Nanobody variants against human SPO16

Target, human protein SPO16 homolog (SPO16): MAESGKEKIKWTTTIIISSSLKSYEVATALENRSHKVRYSDSVENGSIIFSLSGVAFLLMDTKECLLSTEEIFLAKIEKFINIHQNSFLVLSAALHGPEEWKLMFRIQQRFLGCNLRILPVHNTVNAINLMCTIAKTTSKPYIDSICYRMITAKAYIIEQSPVWKTLQKIKLNSDSVNPN

Starting nanobody, numbered sequentially along the chain: AVQLQASGGGFVQPGGSLRLSCAASGFSFSSYAMGWFRQAPGKEREFVSAISNSGKSTHYADSVKGRFTISRDNSKNTVYLQMNSLRAEDTATYYCAKDSFMELYTQIEDDYDYWGQGTQVTVSS

The two are predicted to dock like this:
Amino acid sequence: MAESGKEKIKWTTTIIISSSLKSYEVATALENRSHKVRYSDSVENGSIIFSLSGVAFLLMDTKECLLSTEEIFLAKIEKFINIHQNSFLVLSAALHGPEEWKLMFRIQQRFLGCNLRILPVHNTVNAINLMCTIAKTTSKPYIDSICYRMITAKAYIIEQSPVWKTLQKIKLNSDSVNPN
Amino acid sequence: AVQLQASGGGFVQPGGSLRLSCAASGFSFSSYAMGWFRQAPGKEREFVSAISNSGKSTHYADSVKGRFTISRDNSKNTVYLQMNSLRAEDTATYYCAKDSFMELYTQIEDDYDYWGQGTQVTVSS
């Protein structure tokens, strides 16, 4: 029976977070959970990327979306899903009423057939728990304590690989080049 | 070859100011974040500050927030650390370092692959 106090080896991963979220509660909480958090100026504002799980989250405040033009927030989402194969949109609002529901429907309609999932949340804790659960579950088809240690070690090696470092160099021109 | 030369250290009274510089060569400076670390005698090296490759974003250890300012001039391949309101506990050798990853910045020391020789800062009355 799994204990609520957690096993001795906690699941940890690598997370790339947009500079726009630095010092926000969400970033601080992820650092405090011992994840390897790295920041970037060049990812879309509001991005949280679990690079070893292959999932990416775009955090958007519903009030800001409703005060913005539709063209602007849809373009932001479109850019995000074109970069990340498994994309999630985290929509934050204290209450998801008629206007928030209408916004979610419009986004779903616009991106019908795309690999975008919309996650309505009410607060930062809800968002963090949901993102971490999705990322852990996506990386978990065969995880036990031995597999988890092996997967963590392998993920660290990939981050140090020449291929990863080369891809980072290419990202300076990512908006103008879309190689596969 | 990658070279990082830190300078600007010295002796200063508590409450004083110093400005450290780190001249960089041998790599595409504007593609990489830079960091400052420090090591006091008998202690482990600790993170002080980092600045993103473009200079848009900065990160500070809690112990120096509000007193230290990191900056960079990509045209001069130089990173700076302005240290104000210095305290005795700021006494250390200060090292500049280059992040190994393009476009990412972090407080994680293991991500820094090249290190300067350091410059001594001594704060005493």
């Amino acid at each position: 029976m799994a204990e609520s106090g957690k096993e001795k080896i906690k699941w940890t991963t690598t997370i790339i977070i947009s500079s726009s979220l630095k010092s926000y509660e969400v970033a601080t909480a992820l650092e405090n959970r011992s994840h390897k958090v790295r920041y970037s100026d060049s990812v879309e504002n509001g991005s949280i990327i679990f690079s070893l799980s292959g999932v990416a989250f775009l955090l958007m405040d519903t009030k800001e979306c409703l005060l913005s033009t539709e063209e602007i927030f849809l373009a932001k989402i479109e850019k995000f899903i074109n970069i990340h194969q498994n994309s999630f949109l985290v929509l934050s609002a204290a209450l998801h009423g008629p206007e928030e529901w209408k916004l979610m429907f419009r986004i779903q309609q616009r991106f019908l057939g795309c690999n975008l999932r919309i996650l309505p949340v009410h607060n930062t804790v809800n968002a963090i728990n949901l993102m971490c659960t999705i990322a852990k579950t996506t990386s978990k088809p065969y995880i036990d304590s031995i597999c988890y240690r092996m997967i963590t070690a392998k993920a660290y090696i990939i981050e140090q690989s020449p291929v990863w470092k080369t891809l980072q160099k290419i990202k300076l021109n990512s908006d103008s080049v879309n190689p596969n | 070859a990658v070279q990082l030369q830190a300078s600007g250290g010295g002796f200063v009274q508590p409450g004083g100011s110093l400005r450290l510089s780190c001249a960089a060569s041998g790599f595409s400076f504007s593609s990489y974040a830079m960091g400052w670390f420090r090591q006091a005698p008998g202690k482990e090296r600790e993170f002080v500050s980092a600045i993103s490759n473009s200079g848009k974003s900065t990160h500070y250890a809690d112990s120096v927030k509000g007193r230290f300012t990191i900056s960079r001039d990509n045209s001069k391949n130089t990173v700076y650390l302005q240290m104000n309101s210095l305290r005795a506990e700021d006494t250390a050798t200060y090292y500049c370092a280059k992040d190994s990853f393009m476009e990412l910045y972090t407080q994680i020391e293991d991500d820094y692959d090249y290190w300067g020789q350091g410059t001594q800062v001594t704060v005493s009355s």

All structures and effects on binding here are computed rather than measured, and reflect how a prediction model scores each interface.

1. What do Met102Glu, Leu104Phe and Tyr105Trp do in the binder's CDR3 loop? The variant is about level with the start by the score, so the start remains the parent sequence. Phe104 keeps leucine's packing on target Arg38 and Ser40 and adds Ile16. Trp105 preserves the hydrogen bond to target Ser19 and the backbone pairing with Tyr39, while position 102 makes no steady contact either way. Similar side chains appear to do similar jobs.

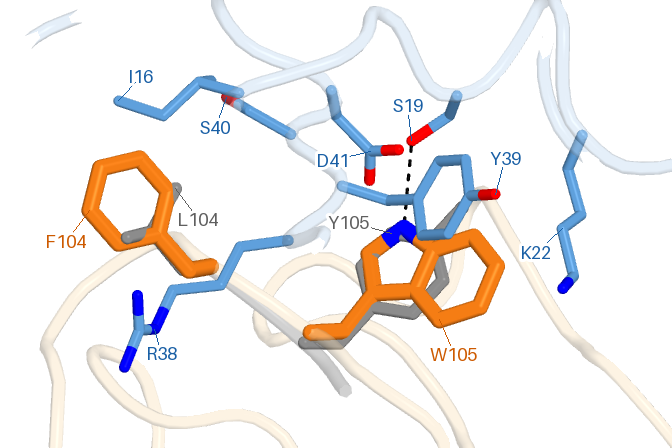
Tyr105Trp and Leu104Phe near Ile16, Ser19, Arg38 and Tyr39, with old side chains gray, new ones orange and target residues blue. Only one of the repeated predictions is pictured each time, with dashes for its possible hydrogen bonds; a bond that most other predictions lack is treated as absent in the text.

2. How does Phe101His fare alone? It is far inferior by the score. Binder Phe101 lies against target Arg38, and with histidine the nanobody has no reliable placement. A smaller, more polar ring may be a poorer partner for arginine's flat, charged end.

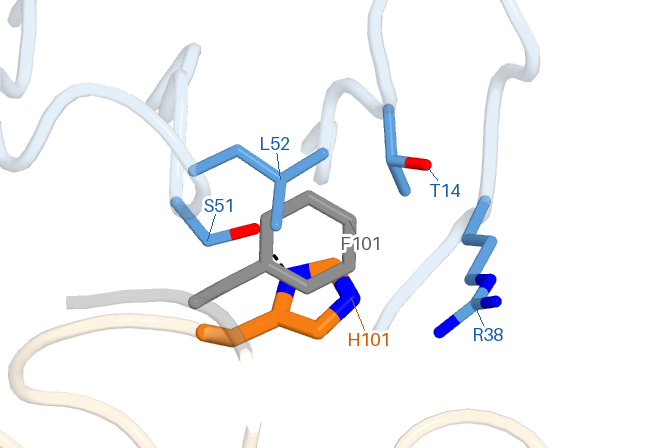
Phe101His near target Thr14, Arg38 and Leu52, with the old binder overlaid on the new pose.

3. What about Ser100Val with Thr106Trp? By the score, this pair is far inferior, and its pose is uncertain. In the parent sequence, Ser100 has no steady contact, while Thr106 hydrogen-bonds to the backbone of target Val37 and touches Arg38. Replacing that small hydroxyl-bearing side chain with a bulky ring may disturb the fit, though neither edit is tested alone.

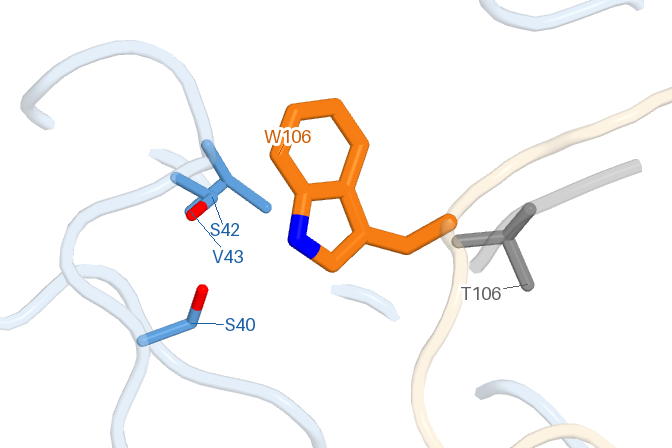
Thr106Trp near target Ser40, Ser42 and Val43, with the old binder overlaid on the new pose.

4. What follows from His59Tyr in CDR2, with Ser100Thr and Phe101Tyr in CDR3? The variant is superior by the score and becomes the parent sequence. Binder Tyr59 keeps histidine's contact with target Lys22, adds packing on Tyr39 and hydrogen-bonds to Glu31. Binder Tyr101 still rests on target Arg38, and position 100 still lacks a steady partner. Tyrosine's longer reach at 59 plausibly helps, but the pose shifts and the edits share the credit.

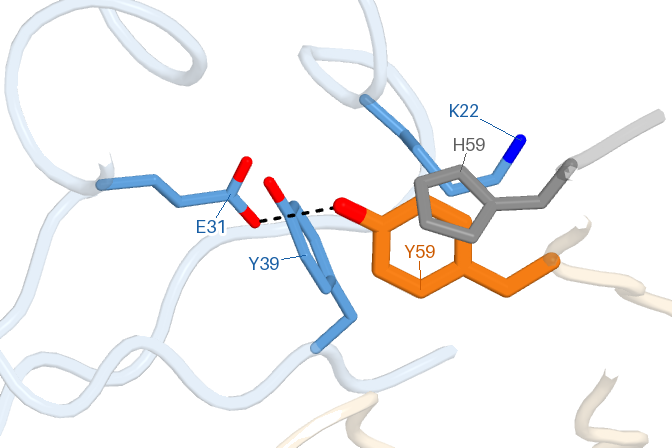
His59Tyr beside target Lys22, Glu31 and Tyr39.

5. How do Ser57Thr, Thr100Ser and Tyr101Phe compare? They are far inferior by the score, with no dependable pose. Binder Ser57 hydrogen-bonds to target Ser19 and Asp41, and threonine's extra methyl could crowd that arrangement. The reversions at 100 and 101 may also contribute.

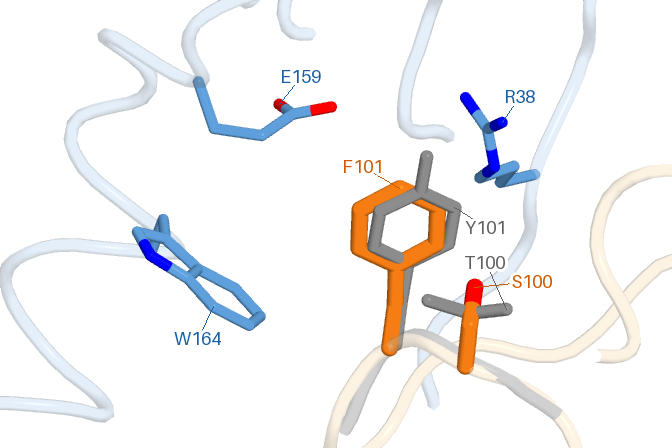
Tyr101Phe and Thr100Ser near target Arg38, Glu159 and Trp164, with the old binder overlaid on the new pose.

6. What happens with Tyr59Lys? This single edit is far inferior by the score and leaves the docking uncertain. Lysine might in principle pair with target Glu31, but it removes the ring that lies against target Lys22 and Tyr39. Its positive charge may also be unwelcome beside Lys22.

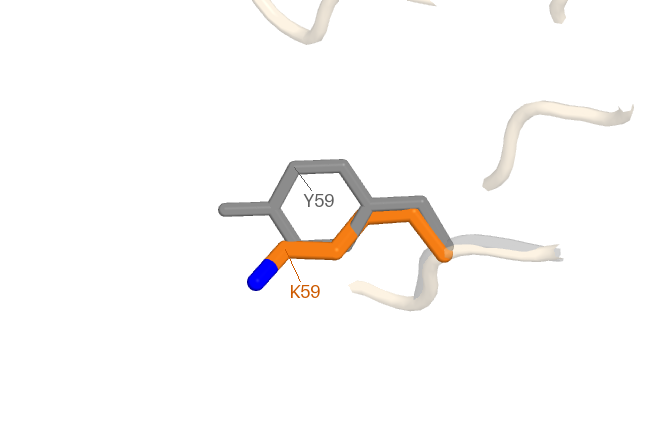
Tyr59Lys, with the old binder overlaid on the new pose and no target residue close enough to draw.

7. Where do Thr100Tyr and Tyr101Phe lead? The result is far inferior by the score, and no convincing pose emerges. Binder Thr100 has no steady contact to lose, and either ring at 101 can lie on target Arg38, so the contacts do not explain the drop.

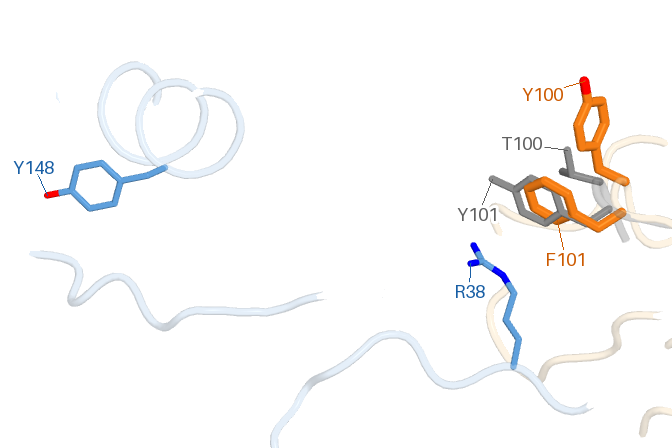
Tyr101Phe and Thr100Tyr with target Arg38 and Tyr148.

8. And Tyr59Gln with Tyr101Phe? The score marks this variant as far inferior, and its placement is unresolved. Glutamine can form hydrogen bonds but lacks tyrosine's broad face for target Lys22 and Tyr39. This fits a preference for a ring at binder position 59, although the second edit clouds the comparison.

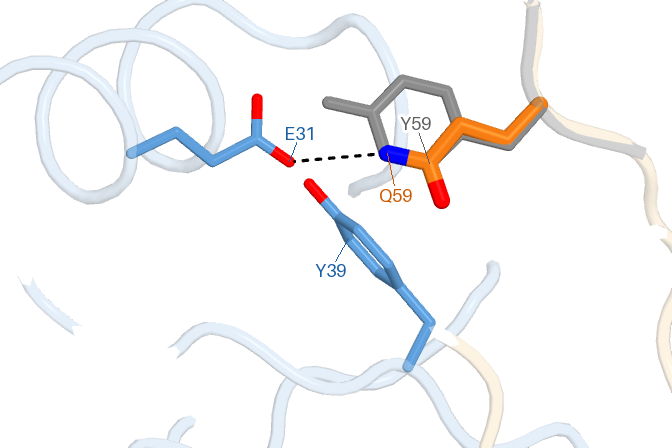
Tyr59Gln near target Glu31 and Tyr39, with the old binder overlaid on the new pose.

9. What is the effect of Met102Glu and Gln107Lys? The pair is superior by the score, and both edits are carried forward. Binder Gln107 only grazes target Glu31, whereas the positively charged Lys107 forms a salt bridge with it. Binder position 102 remains without a steady contact. The charge pairing is the likelier cause, but it is not isolated, and the pose moves too.

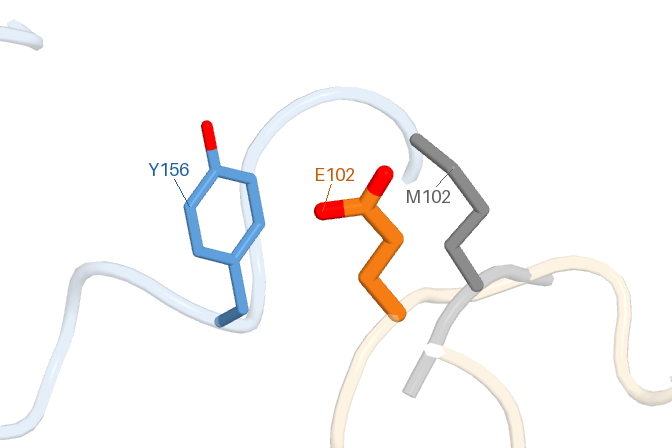
Met102Glu with target Tyr156.

10. How does the design respond to Glu103Met, Ile108Met and Asp111Tyr? It becomes far inferior by the score. Binder position 103 loses its hydrogen bond to target Ser42, while 108 still touches Lys36. Binder Tyr111 trades the salt bridge with target Arg38 for packing on Lys36, Arg38 and Gln160. The shifted pose also brings binder Lys98 near target Lys169, so poorer charge matching may underlie the loss.

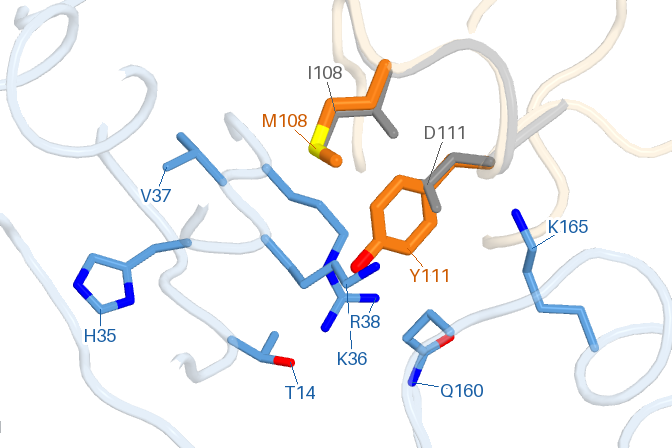
Asp111Tyr and Ile108Met near target Lys36, Arg38 and Gln160, with the old binder overlaid on the new pose.

11. What comes of Lys56Tyr, Tyr101Thr and Ile108Phe? Together they are far inferior by the score. Binder Tyr56 settles against target Asp41, Phe108 reaches target Val37 as well as Lys36, and Thr101 hydrogen-bonds to target Arg38 in place of ring packing. These contacts do not explain so large a fall, though losing the large ring at 101 echoes Phe101His.

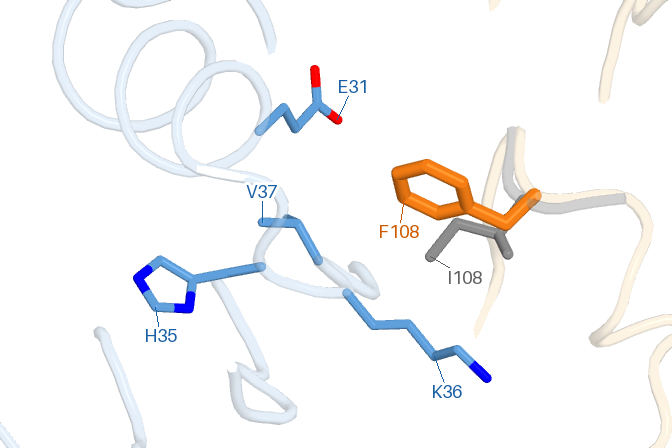
Ile108Phe near target Glu31, His35, Lys36 and Val37.

12. Where do Glu102Tyr, Glu103His and Lys107His stand? By the score, they are inferior to the parent sequence. Binder His103 keeps the bond to target Ser42 and adds a backbone bond to Ser40, but neither Tyr102 nor His107 engages the target steadily. The salt bridge to target Glu31 disappears, as do hydrogen bonds from binder Thr58, Tyr59 and Thr106, losses that probably outweigh the gain.

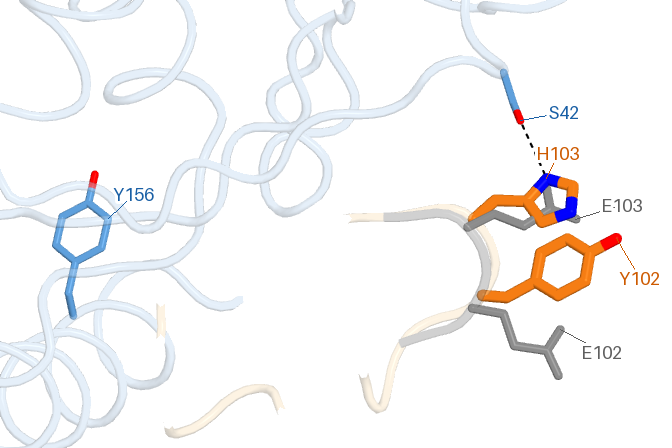
Glu103His and Glu102Tyr with target Ser42 and Tyr156.

13. What do Lys56Arg, Glu103Ile and Ile108Tyr bring? This variant is superior by the score and becomes the parent sequence. Binder Ile103 gives up the hydrogen bond to target Ser42 but bonds through the backbone to Ser40 and nestles against Ser42, Pro162, Val163 and Thr166. That partly nonpolar patch seems to suit a branched hydrophobic side chain. Binder Tyr108 adds packing on target Val37 and a hydrogen bond to its backbone, and Arg56 leans on target Asp41. Elsewhere, binder Asp110 and Asp111 gain salt bridges to target Lys36, while Thr58, Tyr101 and Thr106 lose earlier contacts. No single edit can be credited.

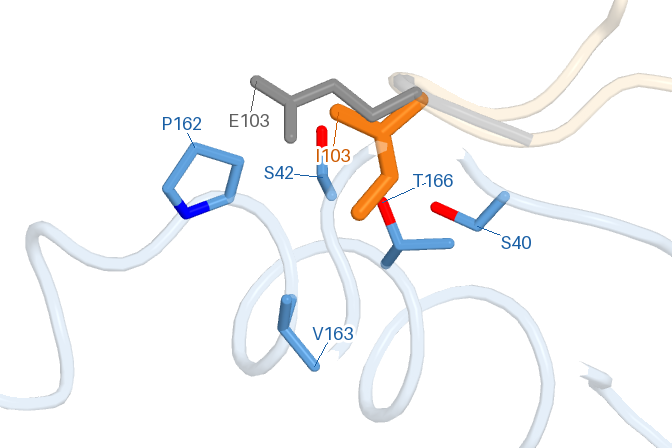
Glu103Ile among target Ser40, Ser42, Pro162, Val163 and Thr166, with the old binder overlaid on the new pose.

14. How do Tyr59Glu and Asp111Trp turn out? They are far inferior by the score, with no trustworthy pose. The first removes the ring against target Lys22 and Tyr39, and the second removes the charge paired with target Lys36 and Arg38. Either loss could be responsible.

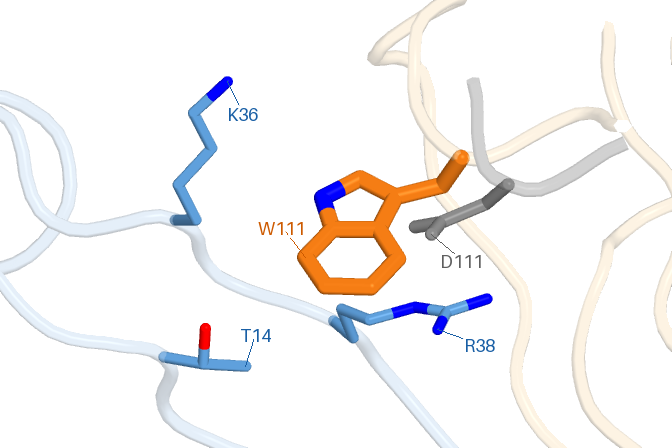
Asp111Trp near target Thr14, Lys36 and Arg38.

The best design is variant 13, which also carries the edits of variants 4 and 9. It is far superior to the start by the score, and its interface is predicted with confidence.

Its sequence: AVQLQASGGGFVQPGGSLRLSCAASGFSFSSYAMGWFRQAPGKEREFVSAISNSGRSTYYADSVKGRFTISRDNSKNTVYLQMNSLRAEDTATYYCAKDTYEILYTKYEDDYDYWGQGTQVTVSS

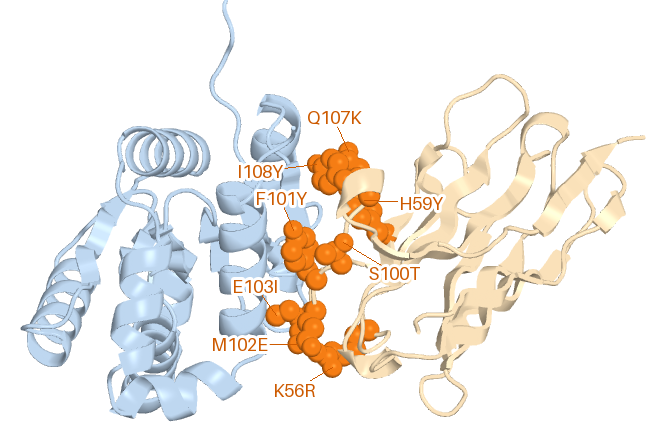
The final complex, with the target pale blue, the binder pale orange and side chains that differ from the start as orange spheres.

The predictions favor a binder whose CDR3 lies along the target strand from Lys36 to Ser40. Binder Tyr105 pairs with that strand's backbone, supported by a hydrophobic residue at 104 and tyrosine at 108, while aspartates at 110 and 111 meet its positive charges. Binder residues 100 to 104, including aromatic Tyr101 and hydrophobic Ile103, also engage the target's helical stretch from Pro162 to Asn173. Lysine at 107 accompanies a gain, although its salt bridge is not among the final contacts.

In CDR2, the modelled interface uses small serines at 52, 54 and 57 to hydrogen-bond with target Asp41, and tyrosine at 59 to cover target Lys22 and Tyr39. The predictions argue most directly against lysine at 59 and histidine at 101. Less certainly, since these edits come in combinations, they disfavor other nonaromatic residues at those positions, added bulk at 57 or 106, a large ring at 100, and an aromatic replacement for Asp111.